The target is the bacillithiol system protein YtxJ from Carboxydocella, possibly one domain of it.

Target sequence: MGKFIDVMQVEELEEILRQGGKKLFFKHSATCPISARAHQEVEQWLAERGPEQVVYRIVVQAARPVSNRLAEVSGVAHASPQVLWLDGTSPLWHTSHGQITRANLQAHIN

Starting nanobody, numbered sequentially along the chain: EVQLVESGGGQVETGGSLRLSCQASGSFEEIFKFAWFRQRPGKEREFVATIISLYNLVTYGSSVKGRFTISRDNAKSTVYLQMNSLKPEDTAVYYCYANYSIASSWGQGTQVTVSS

Folding the sequences together gives this model.
Amino acid sequence: MGKFIDVMQVEELEEILRQGGKKLFFKHSATCPISARAHQEVEQWLAERGPEQVVYRIVVQAARPVSNRLAEVSGVAHASPQVLWLDGTSPLWHTSHGQITRANLQAHIN
Amino acid sequence: EVQLVESGGGQVETGGSLRLSCQASGSFEEIFKFAWFRQRPGKEREFVATIISLYNLVTYGSSVKGRFTISRDNAKSTVYLQMNSLKPEDTAVYYCYANYSIASSWGQGTQVTVSS
């Protein structure tokens, strides 16, 4: 099964992005029911993926600077919940709110 | 559930060194991120260092970079923080953090006191 890695500091985000390659980010709002449902969808998807699958999780209330920096470098306007599939800083795909589903993750993340 | 136990704290003079350890135990397949945070008197908890084993990624807070080194021993499920050139400003409770599967855990903390 895949895993979440919490990104809690801008320095962590910048080092992750410097590695290059395709990275999957999930902005999560701990107090929002829509975000809770999106989180469950990502969990269900991760359960079906191999152990190398990573989702970089940003809990917005606890890591606002990370969320802001991700929007800045990617050019994708902030949303919460939000999924961003990036190659380096270039967005390959992103979606938000009710469109964050197991099916959409399966269709776009390879 | 993962339990984290810090050790190695204590009192040391300015310019001295300490090595903190944090051992993980309990039910887990793999811990893929360890981190150290600290809380100085009257301050918010602040980031010190992280090691993400999946990508061998190591990151430091600006106030400790060059002086502190994070490392891990996977066989012992243990993370270390080597603290050199200690300053009175490093006086804090140091907390271990671990990220595993879809969950995370914090340790209870260990006190580091740097005297002038």
């Amino acid at each position: 099964m895949g895993k979440f890695i919490d990104v809690m500091q801008v320095e962590e985000l910048e080092e992750i992005l410097r590695q290059g390659g395709k990275k999957l980010f999930f902005k999560h709002s701990a107090t929002c029911p829509i975000s809770a449902r999106a989180h469950q969808e990502v969990e269900q998807w991760l359960a079906e993926r191999g152990p190398e699958q990573v989702v970089y999780r940003i809990v917005v209330q606890a890591a606002r600077p990370v969320s802001n920096r991700l929007a800045e470098v990617s050019g994708v306007a902030h949303a919460s919940p939000q999924v961003l599939w990036l190659d380096g800083t270039s967005p390959l795909w992103h979606t938000s709110h009710g469109q964050i589903t197991r099916a959409n993750l399966q269709a776009h993340i390879n | 559930e993962v339990q984290l136990v810090e050790s190695g704290g204590g009192q040391v003079e300015t310019g001295g060194s300490l090595r903190l350890s944090c051992q993980a135990s309990g039910s887990f397949e793999e811990i893929f991120k360890f981190a150290w945070f600290r809380q100085r008197p009257g301050k918010e908890r602040e980031f010190v260092a992280t090691i993400i084993s999946l990508y061998n990624l190591v990151t430091y807070g600006s106030s400790v970079k060059g002086r502190f080194t994070i490392s891990r021993d996977n066989a012992k499920s243990t993370v270390y923080l080597q603290m050199n050139s200690l300053k009175p400003e490093d006086t804090a409770v140091y907390y271990c953090y671990a990220n595993y599967s879809i969950a995370s855990s914090w340790g209870q903390g260990t006190q580091v006191t740097v005297s002038s």

Nothing here was measured: all structures and effects on binding are computed predictions.

## Design 1

Q: What does F32L, in the binder's CDR1, do to the starting design?

A: Predicted affinity rises. F32 lay against target K3, while leucine reaches both K3 and I5 on the same strand, and binder N99 now touches target D6. The smaller, branched side chain probably fits this strand better than a flat ring. This becomes the working design.

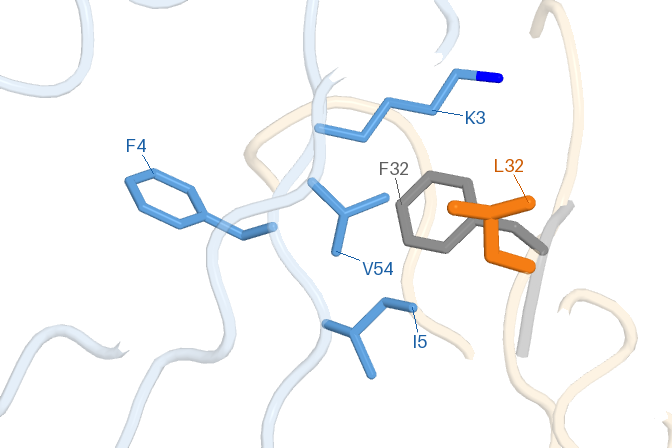
F32L near target K3, F4, I5 and V54, with the old side chain gray, the new one orange and target residues blue. Throughout, dashed lines are the polar contacts of just the one model drawn; the description keeps to bonds found in a majority of the models.

## Design 2

Q: How does L54I/Y55N in CDR2, together with N99Q in CDR3, compare?

A: It brings a large predicted gain, and all three mutations are kept. I54 rests on target loop residue E52, whereas leucine only grazed V54 and Y56. N55 gives up tyrosine's packing on target Q19. Q99 keeps the hydrogen bond to the target's D6 backbone and adds one to the F4 backbone, though the bond to the D6 side chain goes.

Elsewhere, binder T59 gains target E12 and E15, while binder E30, T50 and Y97 lose polar contacts. Glutamine's longer reach may suit the strand, but no single mutation can be credited.

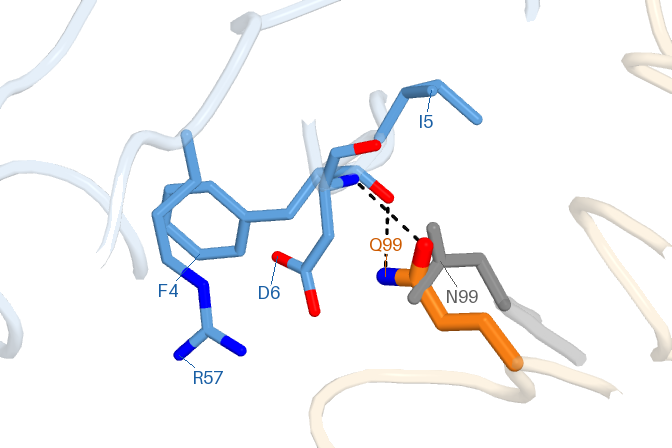
N99Q beside target F4, I5, D6 and R57.

## Design 3

Q: What follows from I52K in CDR2 with I102M in CDR3?

A: Predicted affinity falls sharply, and the model cannot place the binder reliably. In the working design, I52 lies on target I5, and I102 contacts target F4 and R57. Putting a charge against hydrophobic I5 is a plausible cause, though methionine may contribute.

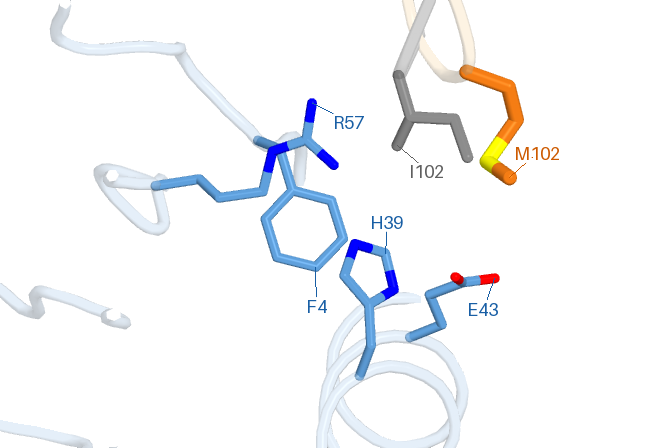
I102M laid onto the earlier design's pose, near target F4, H39, E43 and R57.

## Design 4

Q: How does the CDR2 pair I54L/L57V fare?

A: It scores far below the working design. L54 only brushes target E52. V57 still meets E15 and Q19 on the target helix but loses I16, which binder I52 now touches. Binder Q99 and I102 also lose packing. Valine may be too short for this patch, although the two mutations cannot be separated.

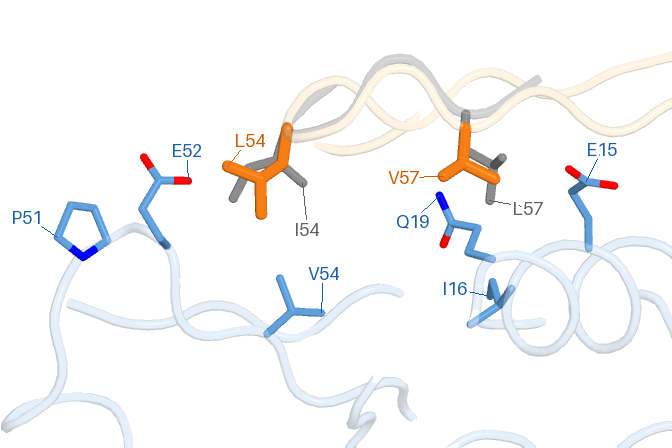
L57V and I54L with target E15, I16, Q19, P51, E52 and V54.

## Design 5

Q: What is the effect of V58K in CDR2?

A: Predicted affinity is essentially unchanged, and V58 stays. Both valine and lysine make only glancing contact with target E15, so the added charge forms no salt bridge. Binder I102 loses its contact with target F4 at no evident cost.

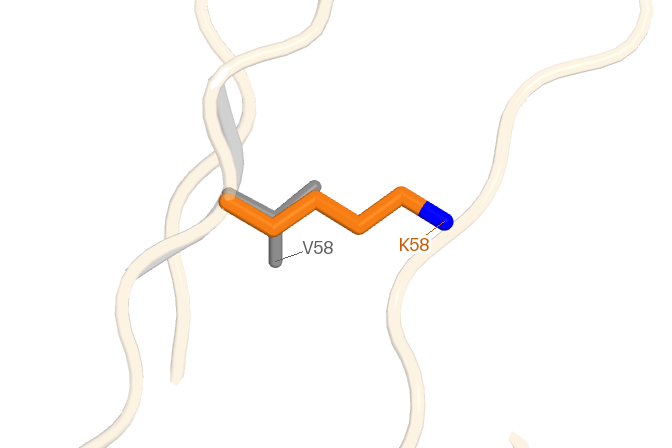
V58K, with no target residue close enough to be drawn.

## Design 6

Q: What happens with T59D in CDR2?

A: The calculation strongly disfavors it and finds no dependable binding pose. T59 sits against E11, E12 and E15 on the target helix. An aspartate among these glutamates would likely be repelled.

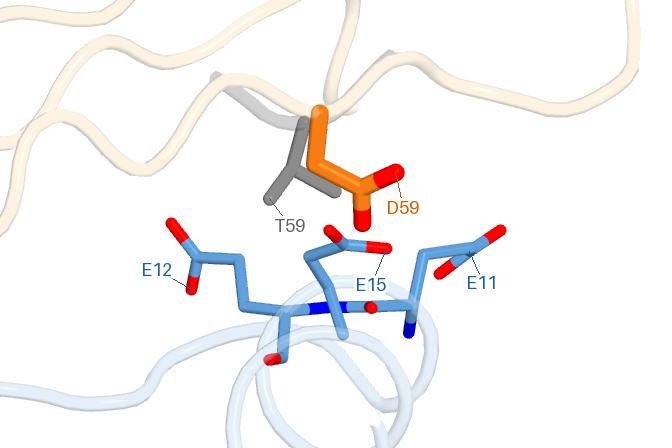
T59D with target E11, E12 and E15.

## Design 7

Q: Where does L32I/K33L in CDR1 leave the binder?

A: The predicted loss is large, and the binder's position becomes uncertain. L32 lay on target K3 and I5, while K33 formed a salt bridge with target E12 and a hydrogen bond to the D6 backbone. A leucine side chain can make neither bond, which is the likelier explanation, but isoleucine's different branching could also matter.

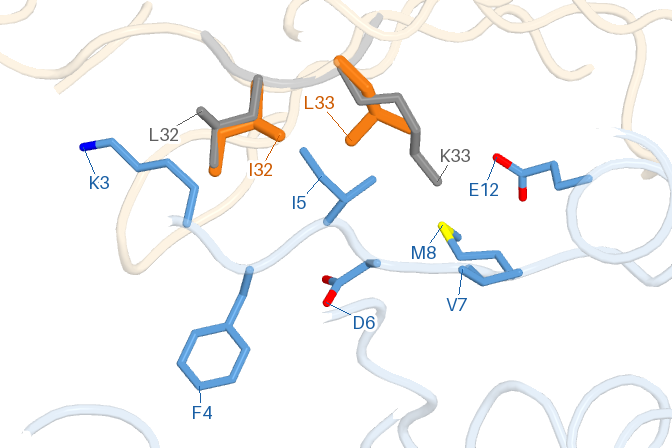
K33L and L32I laid onto the earlier design's pose, with target K3 through M8 and E12.

## Design 8

Q: How does I54V in CDR2 with Y97F in CDR3 score?

A: It scores below the working design. The shorter V54 leaves target E52 and only skims P51 and V54 of the target, while F97 nearly loses tyrosine's contact with target M8. Binder Q99 and I102 lose packing too. New polar contacts, from binder N55 to target Y56 and binder K65 to target E15, apparently do not make up for the looser fit.

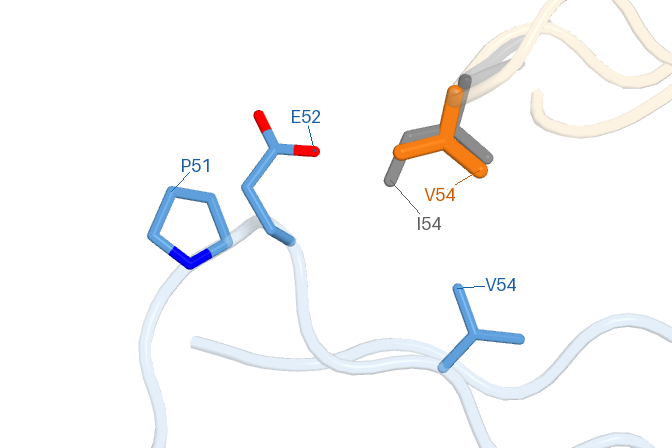
I54V near target P51, E52 and V54.

## Design 9

Q: What does the calculation make of T59R in CDR2?

A: Predicted affinity decreases steeply, with no trustworthy pose. Arginine might seem to complement target E11, E12 and E15, but threonine already sits close against them. Since aspartate also fared poorly, this site probably has little room for a bulky or charged group.

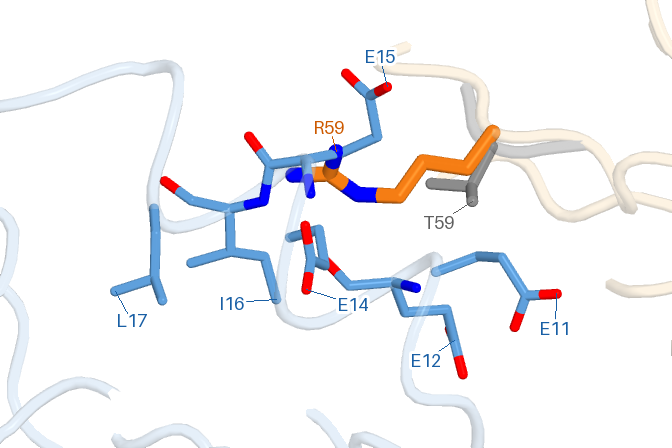
T59R laid onto the earlier design's pose, near target E11, E12, E14, E15, I16 and L17.

## Design 10

Q: What comes of Y97F/S101Y in CDR3?

A: The result is a predicted loss. F97 still lies on target M8, but Y101 finds no stable partner where serine grazed target F4, and binder Q99 slips off target I5. Both designs containing Y97F score lower, which suggests a preference for tyrosine, though neither tests it alone.

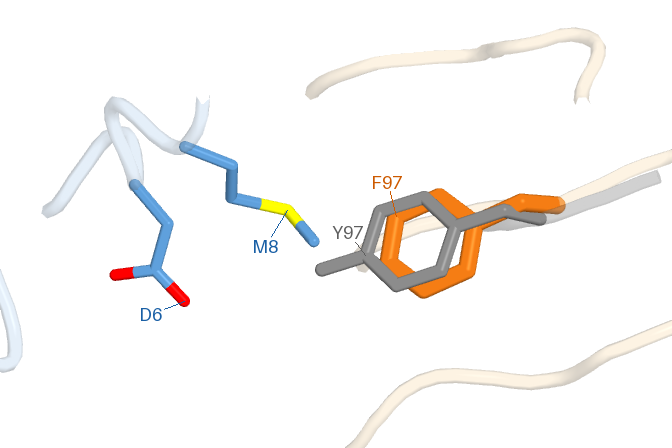
Y97F beside target D6 and M8.

## Design 11

Q: How does predicted affinity respond to T50L in CDR2?

A: It decreases. Leucine touches target E12 as threonine did, but binder L57 loses target Q19, T59 loses E15 and Q99 loses I5. The return of a salt bridge from binder E30 to target K3 does not offset this. A larger, nonpolar side chain beside E12 may nudge its neighbors out of place.

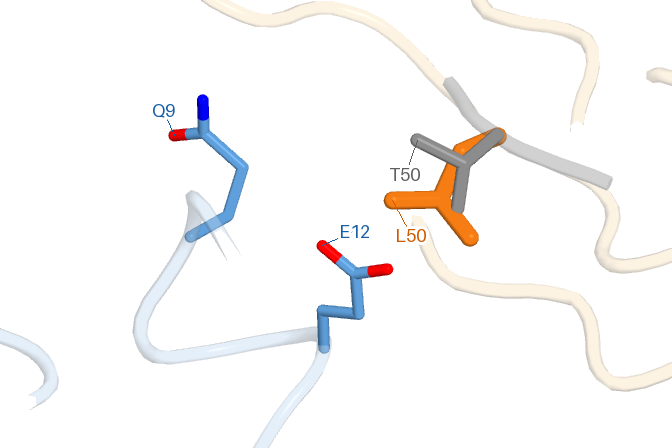
T50L near target Q9 and E12.

## Design 12

Q: What about L32A in CDR1 combined with L57T in CDR2?

A: The pair is disfavored by the calculation. Alanine hardly reaches target K3 and I5. T57 keeps target E15 and hydrogen-bonds to Q19, but leaves I16 to binder I52. Binder Q99 trades its bond to the target's F4 backbone for one to the D6 side chain. Reduced hydrophobic packing at either mutated site could explain the drop.

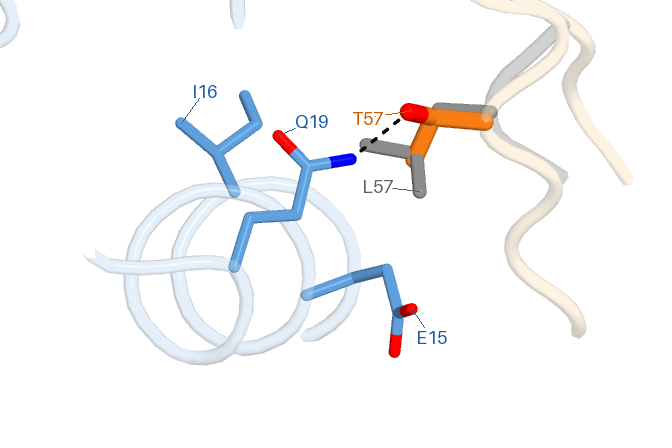
L57T with target E15, I16 and Q19.

## Design 13

Q: What changes with Y100L/A103G in CDR3?

A: Predicted affinity increases, and this becomes the working design. Neither position holds a lasting target contact before or after. Binder Q99 adds a hydrogen bond to the target's D6 side chain, while binder I102 stops packing on target F4 and R57. The contacts do not clearly explain the gain, which may reflect a change in loop shape.

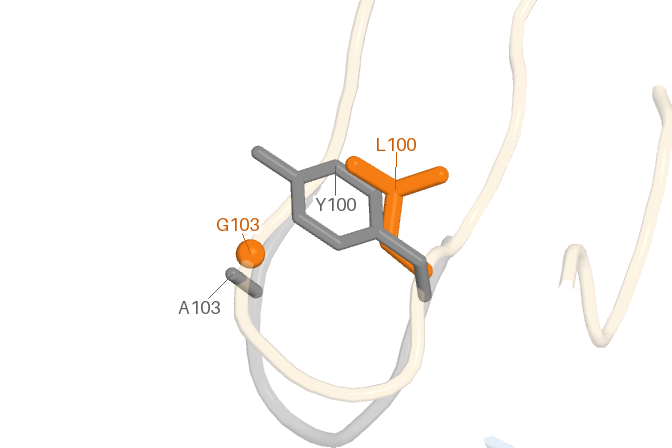
Y100L and A103G, with no target residue close enough to be drawn.

## Design 14

Q: How does L57N in CDR2 compare with the working design?

A: It scores far lower, and no convincing complex is predicted. L57 covers target E15, I16 and Q19, and the shorter, polar asparagine is probably a poor partner for I16. This single mutation supports the reading that valine and threonine also fell short here.

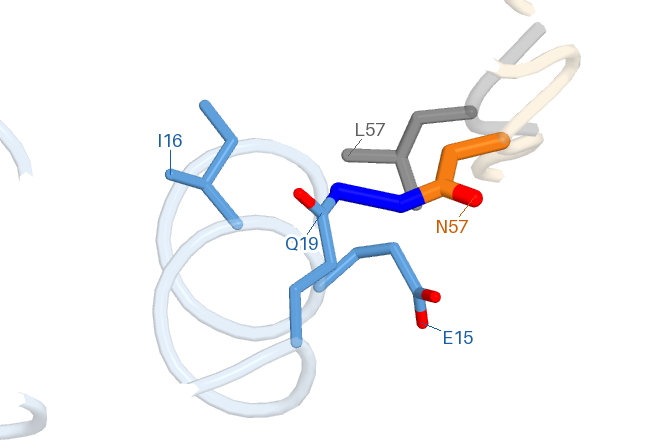
L57N with target E15, I16 and Q19.

## Design 15

Q: What does restoring phenylalanine in CDR1, with L32F, do?

A: Predicted affinity falls a long way. The ring keeps target K3 but loses I5, reversing the contact change of Design 1. Leucine is thus favored in both backgrounds, probably because its shape lets it reach I5.

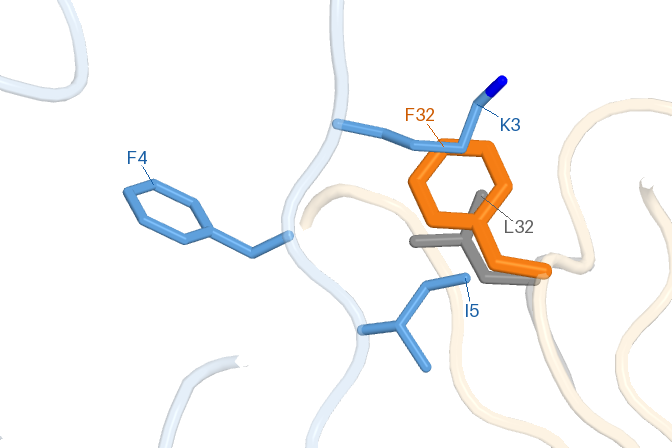
L32F beside target K3, F4 and I5.

## Design 16

Q: What is the outcome of T59S in CDR2?

A: Predicted affinity holds about steady, and T59 is retained. Serine keeps target E12 but no longer packs on E11 or E15. Together with the aspartate and arginine results, this suggests that being small and uncharged matters more here than those extra contacts.

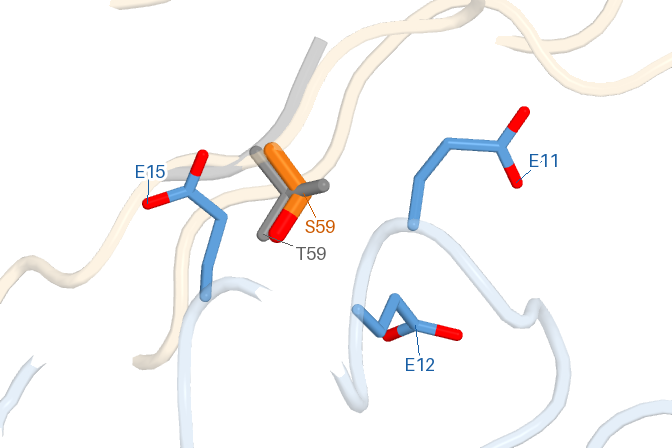
T59S with target E11, E12 and E15.

## What the predictions favor

The best design overall is Design 13, which carries F32L/L54I/Y55N/N99Q/Y100L/A103G. It scores far above the starting nanobody, and its interface is predicted with confidence.

Final sequence: EVQLVESGGGQVETGGSLRLSCQASGSFEEILKFAWFRQRPGKEREFVATIISINNLVTYGSSVKGRFTISRDNAKSTVYLQMNSLKPEDTAVYYCYAQLSIGSSWGQGTQVTVSS

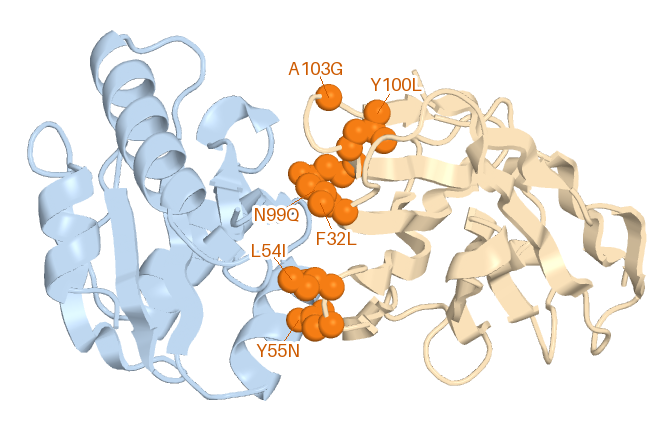
The final complex, with the target pale blue, the binder pale orange and side chains that differ from the start as orange spheres.

Along the target's K3 to D6 strand, the predictions favor leucine over phenylalanine at binder position 32, with nonpolar I52 also covering target I5. Binder Q99 hydrogen-bonds to the strand's backbone, as does K33, which also pairs with target E12. Binder I54 and Y97 meet the target's loops at E52 and M8. Support for positions 33, 52, 54, 97 and 99 comes only from combined mutations.

On the target helix, the calculation prefers leucine at binder position 57 to reach I16, threonine over leucine at 50, and a small, neutral threonine or serine at 59. The changes to avoid are aspartate or arginine at 59, shorter or polar side chains at 57 and, less certainly, a charge at 52 or the loss of lysine at 33.